# Side-chain changes in a minibinder against a bacterial DUF2891 protein

The target was a bacterial DUF2891 domain-containing protein.

Target sequence: MPAVAESPQNDRRNAAMTPAPTLTPDIAARFAAVALGHVGREYPNKPGHVLAGPADARTPAALHPAFHGSYDWHSCVHGTWLLARVLRLFPDGPQAPAIRARLDAQLTPATVAGECAYFAAPTARGFERPYGWGWLLKLADALAALPERRWSEALAPLAAVIVRRFAEFLPVASYPVRVGTHFNTAFALRLAADYAEGAGDAGLTTLLHDTAVGWYGEDADCPAWGEPGGDDFLSSALIEAECMRRLLPPARFAPWFDRFLPGLAASRPATLFRPAGVTDRSDGKIAHLDGLNLSRAWCFCALAASLGPDDPRRPPLRAAAESHLAAGLPHVTGDYMGEHWLATFALLALEAGAETGARNVALGEAQDGGK

Starting binder: GLSPEEERKEFIRRFFEEVIEELEEMIADMRENGNEAHAEALEEVLEKAKKYKAVLLESSDEDAQDAYWAYQASL

The predicted pose of the binder on its target:
Amino acid sequence: MPAVAESPQNDRRNAAMTPAPTLTPDIAARFAAVALGHVGREYPNKPGHVLAGPADARTPAALHPAFHGSYDWHSCVHGTWLLARVLRLFPDGPQAPAIRARLDAQLTPATVAGECAYFAAPTARGFERPYGWGWLLKLADALAALPERRWSEALAPLAAVIVRRFAEFLPVASYPVRVGTHFNTAFALRLAADYAEGAGDAGLTTLLHDTAVGWYGEDADCPAWGEPGGDDFLSSALIEAECMRRLLPPARFAPWFDRFLPGLAASRPATLFRPAGVTDRSDGKIAHLDGLNLSRAWCFCALAASLGPDDPRRPPLRAAAESHLAAGLPHVTGDYMGEHWLATFALLALEAGAETGARNVALGEAQDGGK
Amino acid sequence: GLSPEEERKEFIRRFFEEVIEELEEMIADMRENGNEAHAEALEEVLEKAKKYKAVLLESSDEDAQDAYWAYQASL
């Protein structure tokens, strides 16, 4: 599996003559093949399971009948999301039969009931909070968009459990978590928002909105001096902005964004505009920085698309998206510690770059993606 | 108060009460939404939890801990 084939500089043409990579059927098929190689692979595995006693040392498949592959629960969930999304975009693509077979094996009433049973224990109350919770709802939204109803129907009871977990937790969570890793609360709200809209869940929509306003509504002059953190795969600043873009009406988002990151037209804070350097991709935490480059590219694309075509912030945001994508995309495959999860973030970034203004763009940018 | 063993048994009893309550809520929601196959699968887990809670109520403190661990192993 040659990583060279996905590199922007290894698109076999010079950069001046070759546009930045877009989400093509060939690229989507390659990402699906990677995820298919991991989502059913039980070992190696890092369970997040709290042992209630010595008899509770069970296999990953016994603990999580639906989501035991791909190293950890949340990677299995979002790898499954990648498969569902590729199937939606390319239903006759070369991987479509294998994707359908995988979803049929993985998402049944029995396997999903087993996941629900896991969540019933008090020792599992915080399991995968909030990162895996966000991804579970994002997966449910992606499955609901497929013409095949059986997978979204099978997952729906677990999605309902997760909605209840958010409803229990968010009102008592006085402060956001702003780190660029799994505990980042803005990312979880941002993913959950897609599910809330797609399901028409007005209660969840209100909860997410009110929580984000309470946590982030008064943020201003974000300095970002702490980015990148050494373990980051999310930009705390950019994911907060993308969360607020998604959850606020455009008339409220625009002045908030102006105050939150006022130097974007001048490429400030500078650290946000420099792709992170990655020194050892075999180390699971250092490899997060490839994901940071991809997730930043996603946020830069979405934020740029929310701005008017003449906004002076748009060119530097799009240039930053391109540079970060170029830095991260060649490394999606080749090392297990990145390979089981990076394709998801690459798909987010490439899709955001191609977005014509569907539900993920809240401002009028959608109807005139350029003049 | 309660001896240390009585406190452990009470803690385990509360654990089963919480598991049973949560399972009952999930099953009720599943049935309300027409998810009968999920509900049936989860009823099997609920039956086990109730069985081991009943063993707890009839047991010494040591037997209570064994019942708790047997429940976990049965999942």

Every structure and every verdict on binding came from a computed prediction, and none was measured.

## H38Q+Q72L

This pair was predicted to be strongly affinity-reducing against the starting binder, which remained the reference, meaning the best design so far. Binder H38, on helix 2, had nestled among target P109, V112, A154 and P157 and hydrogen-bonded to the A154 backbone. Binder Q72, on helix 3, had only grazed target D56 and R58. The variant could not be placed reliably on the target. Losing the histidine seemed the likelier cause, though the changes were not separated.

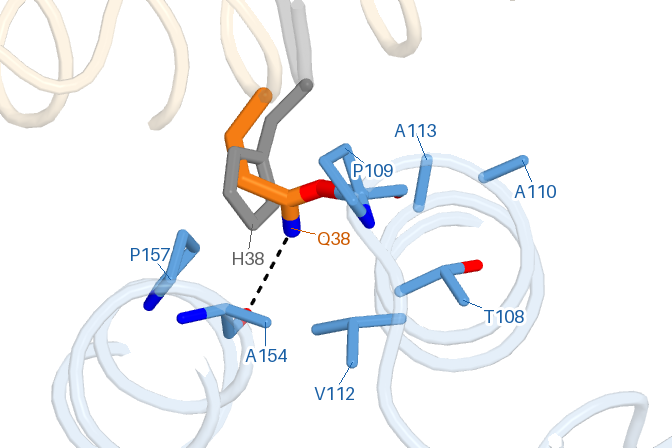
H38Q near target P109, V112, A154 and P157, with the old side chain gray, the new one orange and target residues blue. Only one of the repeated predictions is pictured each time, with dashes for its possible hydrogen bonds; the description keeps to bonds found in a majority of the models.

## E22D+A41V

E22D+A41V gave essentially no change in predicted binding and was not kept. On binder helix 1, E22 had formed salt bridges with target R164 and R165; the shorter aspartate held only R165, while still touching target A120. On helix 2, valine rested against target A110 and A113, where alanine had just brushed A113. A loss and a gain may have cancelled, or neither mattered much.

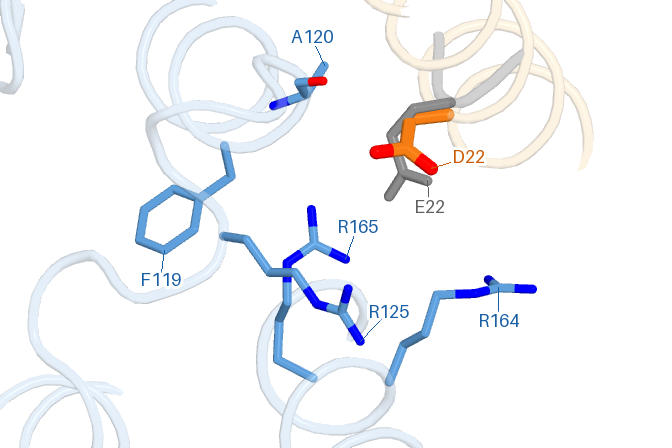
E22D beside target A120, R164 and R165.

## L23M+N35Y

Introduced into the reference, L23M+N35Y produced a predicted gain in binding, and both changes were carried forward. In the binder loop between helices 1 and 2, N35 had touched only target P157, whereas tyrosine spread across E153, A156 and P157. Binder M23 made less contact with target A120 than leucine had. The broad aromatic ring was a plausible source of the gain, but neither change was tested alone.

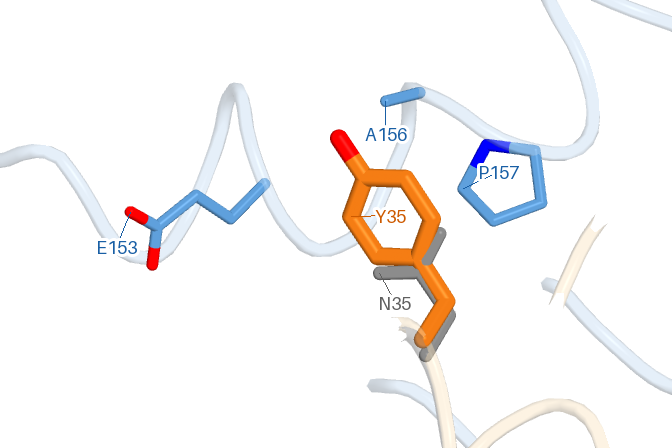
N35Y with target E153, A156 and P157.

## F15W

The F15W form of the binder was predicted to grip the target more tightly and became the reference. Both rings lay against target A121 and P122 from helix 1, and the larger indole probably covered this nonpolar stretch of loop better. Near the binder's C-terminus, Q72 also settled against target D56, and L75 against target R58.

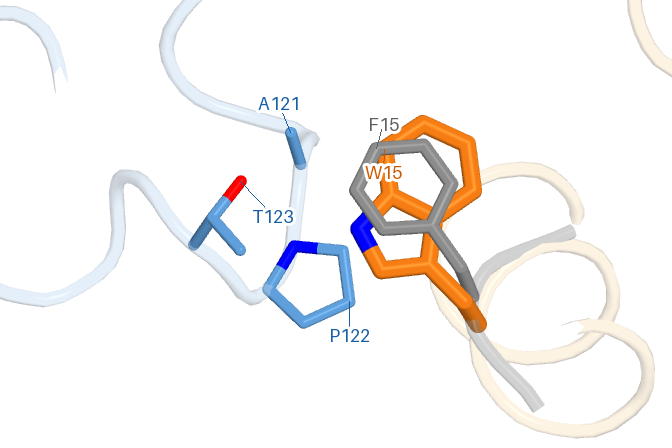
F15W alongside target A121, P122 and T123.

## H38F

The prediction for H38F was strongly affinity-reducing, so histidine stayed. Phenylalanine kept the packing against target P109, V112, A154 and P157, but its ring could not hydrogen-bond to the A154 backbone. Binder Y35, W69 and Q72 also lost contact with target E153, G53 and D56, respectively. Filling the site was apparently not enough without the polar anchor.

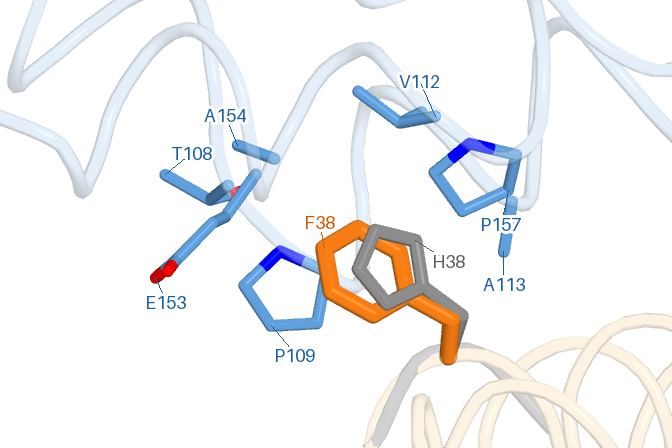
H38F among target P109, V112, A154 and P157.

## Y35R

Y35R made a worse binder in the prediction and was dropped. From the binder loop, arginine retained target P157 but gave up E153 and A156. No salt bridge to E153 appeared despite the opposite charges, suggesting that this surface suited a flat ring better than a flexible, charged chain.

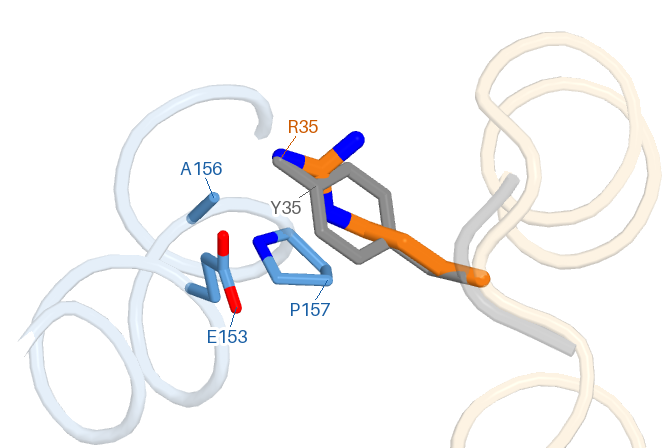
Y35R near target E153, A156 and P157.

## Y35D

Placed in the reference, Y35D produced a large loss in modelled binding, and tyrosine was retained. Aspartate left target E153 and A156 and scarcely reached P157. Contacts shifted elsewhere too: binder M30 lost target C116, for example, while binder W15 gained a hydrogen bond to target T123. Aspartate may have fared worse than arginine because it covered less surface and brought a negative charge near E153.

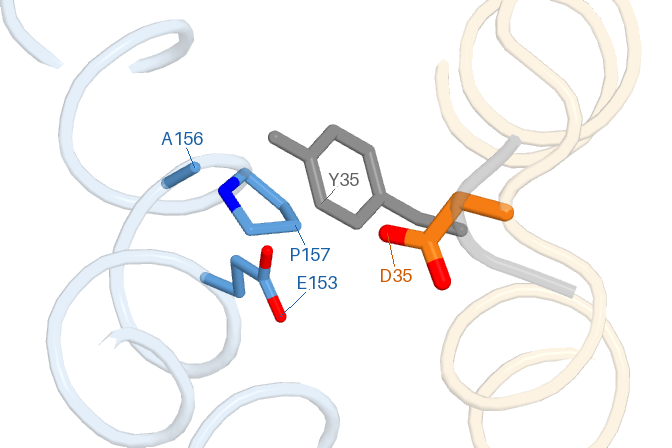
Y35D with target E153, A156 and P157.

## V19M+H38I

The V19M+H38I form was predicted to hold the target far less tightly and was set aside. On binder helix 1, methionine touched target A120 and A121 just as valine had. Binder I38 kept target P109, A154 and P157 and traded V112 for A113, but lost the backbone hydrogen bond. That echoed H38F, although a cost from V19M could not be excluded.

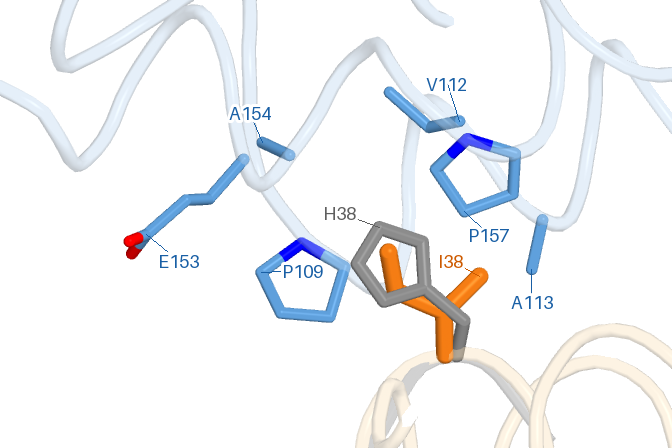
H38I amid target P109, V112, A113, A154 and P157.

## A41W

A41W was computed to be strongly affinity-reducing and was not kept. The small alanine on binder helix 2 had only skimmed target A110 and A113. Tryptophan reached target P109 and A110, but the binder shifted, pulling its V19, V45 and W69 off target A120, A117 and G53, respectively. There seemed to be room for valine, tolerated earlier alongside E22D, but not for an indole.

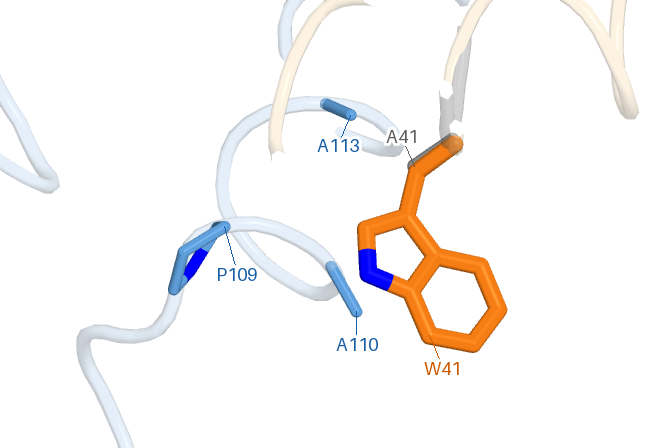
A41W beside target P109, A110 and A113.

## W69H

W69H brought no appreciable change in predicted binding, and the reference stood. On binder helix 3, tryptophan had lain against target G53 and P54, while histidine touched A55 instead. Binder Y68 and W15 gained hydrogen bonds to target D56 and T123, respectively, but binder Q72 and L75 lost their packing on target D56 and R58. This region appeared to allow alternative arrangements of similar worth.

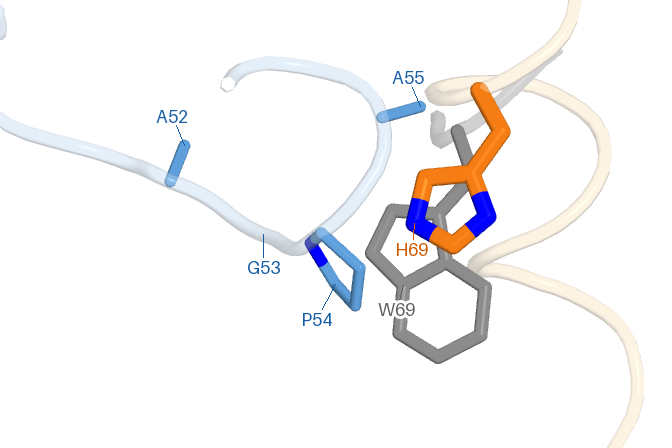
W69H near target A52, G53, P54 and A55.

## V45W

Introduced into the reference, V45W produced a predicted loss in binding, so valine stayed. Tryptophan on binder helix 2 kept the contact with target A117 and added G114. Binder M23 gained target A117 and A120, while binder V19 lost A120. The bulky ring may have disturbed the fit of the neighbouring helix against these small target residues.

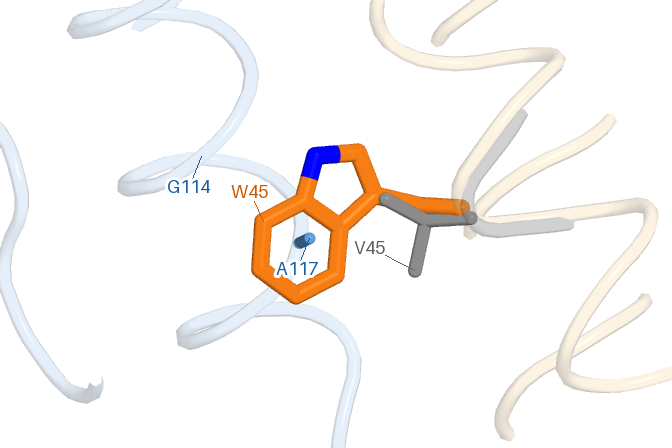
V45W with target G114 and A117.

## H38E

The H38E form was expected to grip the target much less tightly and was discarded. Glutamate retained target P109 and P157 but lost V112 and A154, including the backbone hydrogen bond, and contacts rearranged across all three binder helices. A charged carboxylate offered neither a ring nor a hydrogen-bond donor, and was probably costly to bury in this largely nonpolar site.

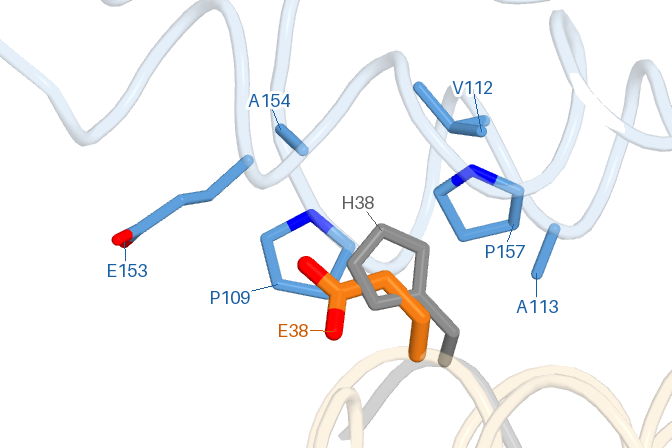
H38E among target P109, V112, A154 and P157.

## L75D

The computed verdict on L75D was affinity-reducing, and leucine was kept. The binder's last residue had leaned on target R58, yet aspartate found no stable partner despite its complementary charge. Binder Y68 also left target A52, which binder W15 picked up, and binder W69 left target G53 and P54. Since W69H had shed the R58 contact without penalty, that loss alone did not explain the result.

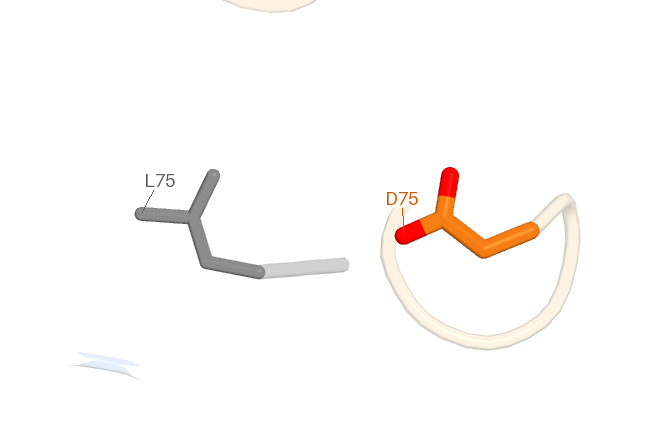
L75D, with the old binder laid onto the new pose and no target residue close enough to draw.

## E22D+L42E

E22D+L42E made a far worse binder by prediction, and neither change was kept. No dependable bound arrangement emerged, so new contacts could not be read. Binder E22 had paired with target R164 and R165, and binder L42, on helix 2, had rested on target A117. Because E22D had been tolerated alongside A41V, suspicion fell on L42E, which put a charge at a nonpolar contact, but it was not tested alone.

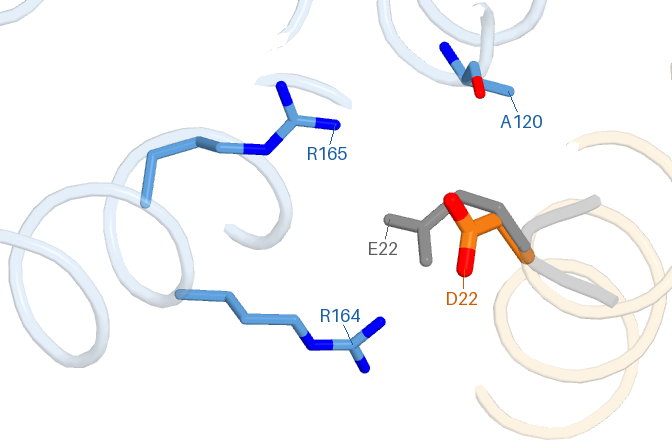
E22D near target A120, R164 and R165.

## M30L+A37S

Added to the reference, M30L+A37S produced a large loss in computed binding and was dropped. On binder helix 1, M30 had spanned target C116 and P157, whereas the shorter, branched leucine reached only P157. On helix 2, serine preserved alanine's contact with target P109 but set a hydroxyl beside that nonpolar ring. Lost reach, added polarity or both could have been responsible.

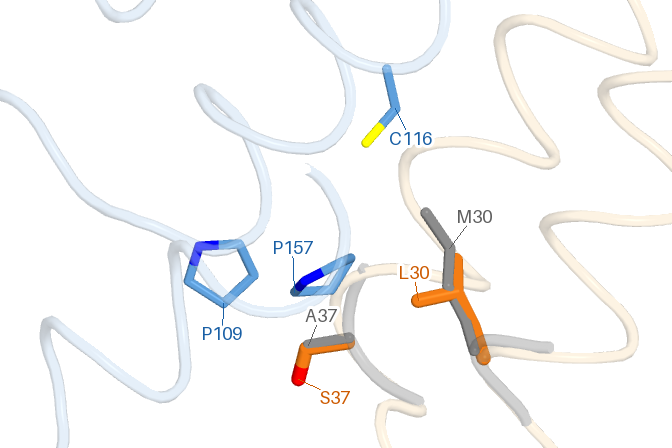
M30L+A37S with target P109, C116 and P157.

## F11D+W69D

The F11D+W69D form was predicted to grip the target more tightly and became the reference. Binder position 11, on helix 1, had no lasting target contact before or after. Binder D69 touched target A55 in place of G53 and P54, and binder Y68 gained a hydrogen bond to target D56. W69H had done much the same without benefit, though it also sacrificed packing by binder Q72 and L75, which survived here. That difference may have mattered, but so may an indirect effect of F11D.

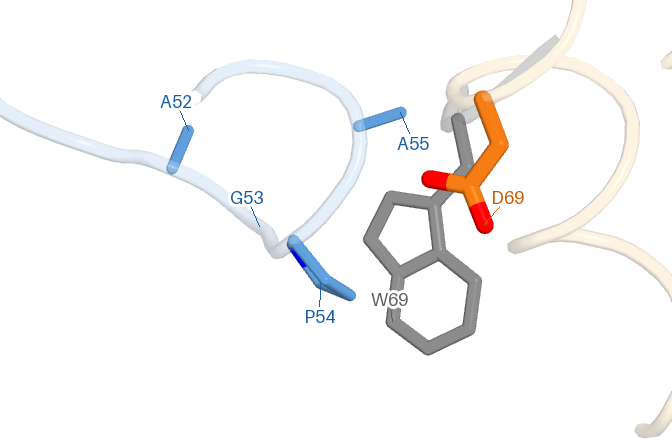
W69D beside target A52, G53, P54 and A55.

## F11D+F15W+L23M+N35Y+W69D

This last reference was the best design overall. It was predicted to bind far better than the start, with a confidently modelled interface.

Final binder: GLSPEEERKEDIRRWFEEVIEEMEEMIADMRENGYEAHAEALEEVLEKAKKYKAVLLESSDEDAQDAYDAYQASL

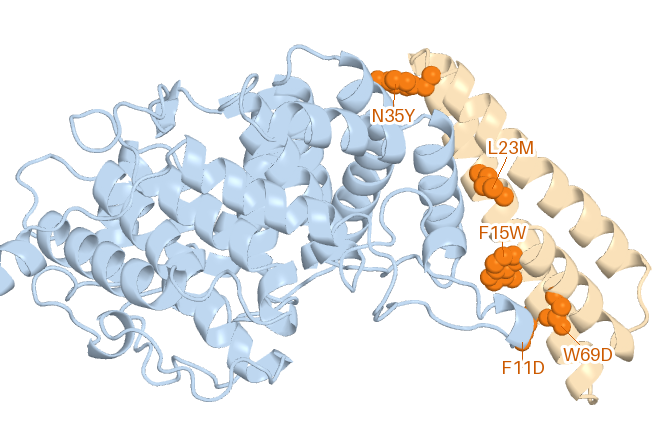
The whole final complex, with the target pale blue, the binder pale orange and side chains that differ from the start as orange spheres.

## What the predictions favored

The predictions favored histidine at binder position 38, where it combined ring packing with a hydrogen bond to the target A154 backbone; every variant replacing it fared far worse. They also favored broad aromatics over the target's prolines, with binder Y35 at P157 and binder W15 at P122.

Between these anchors, the preferred surface was nonpolar and moderate in size. Binder V19, M26, M30, L42 and V45 covered the target patch around C116, A117 and A120, while binder A37 met target P109. At the border, binder E22 paired with target R164 and R165, and binder E25 with R164. Helix 3 accepted smaller polar residues at position 69, with Y68 hydrogen-bonding to target D56, but did better with leucine than aspartate just beyond it at 75.

The predictions argued against tryptophan at binder positions 41 and 45, charge at 35, and glutamate at 38. On the weaker evidence of paired changes, they also favored keeping position 42 hydrophobic, methionine at 30 and alanine at 37.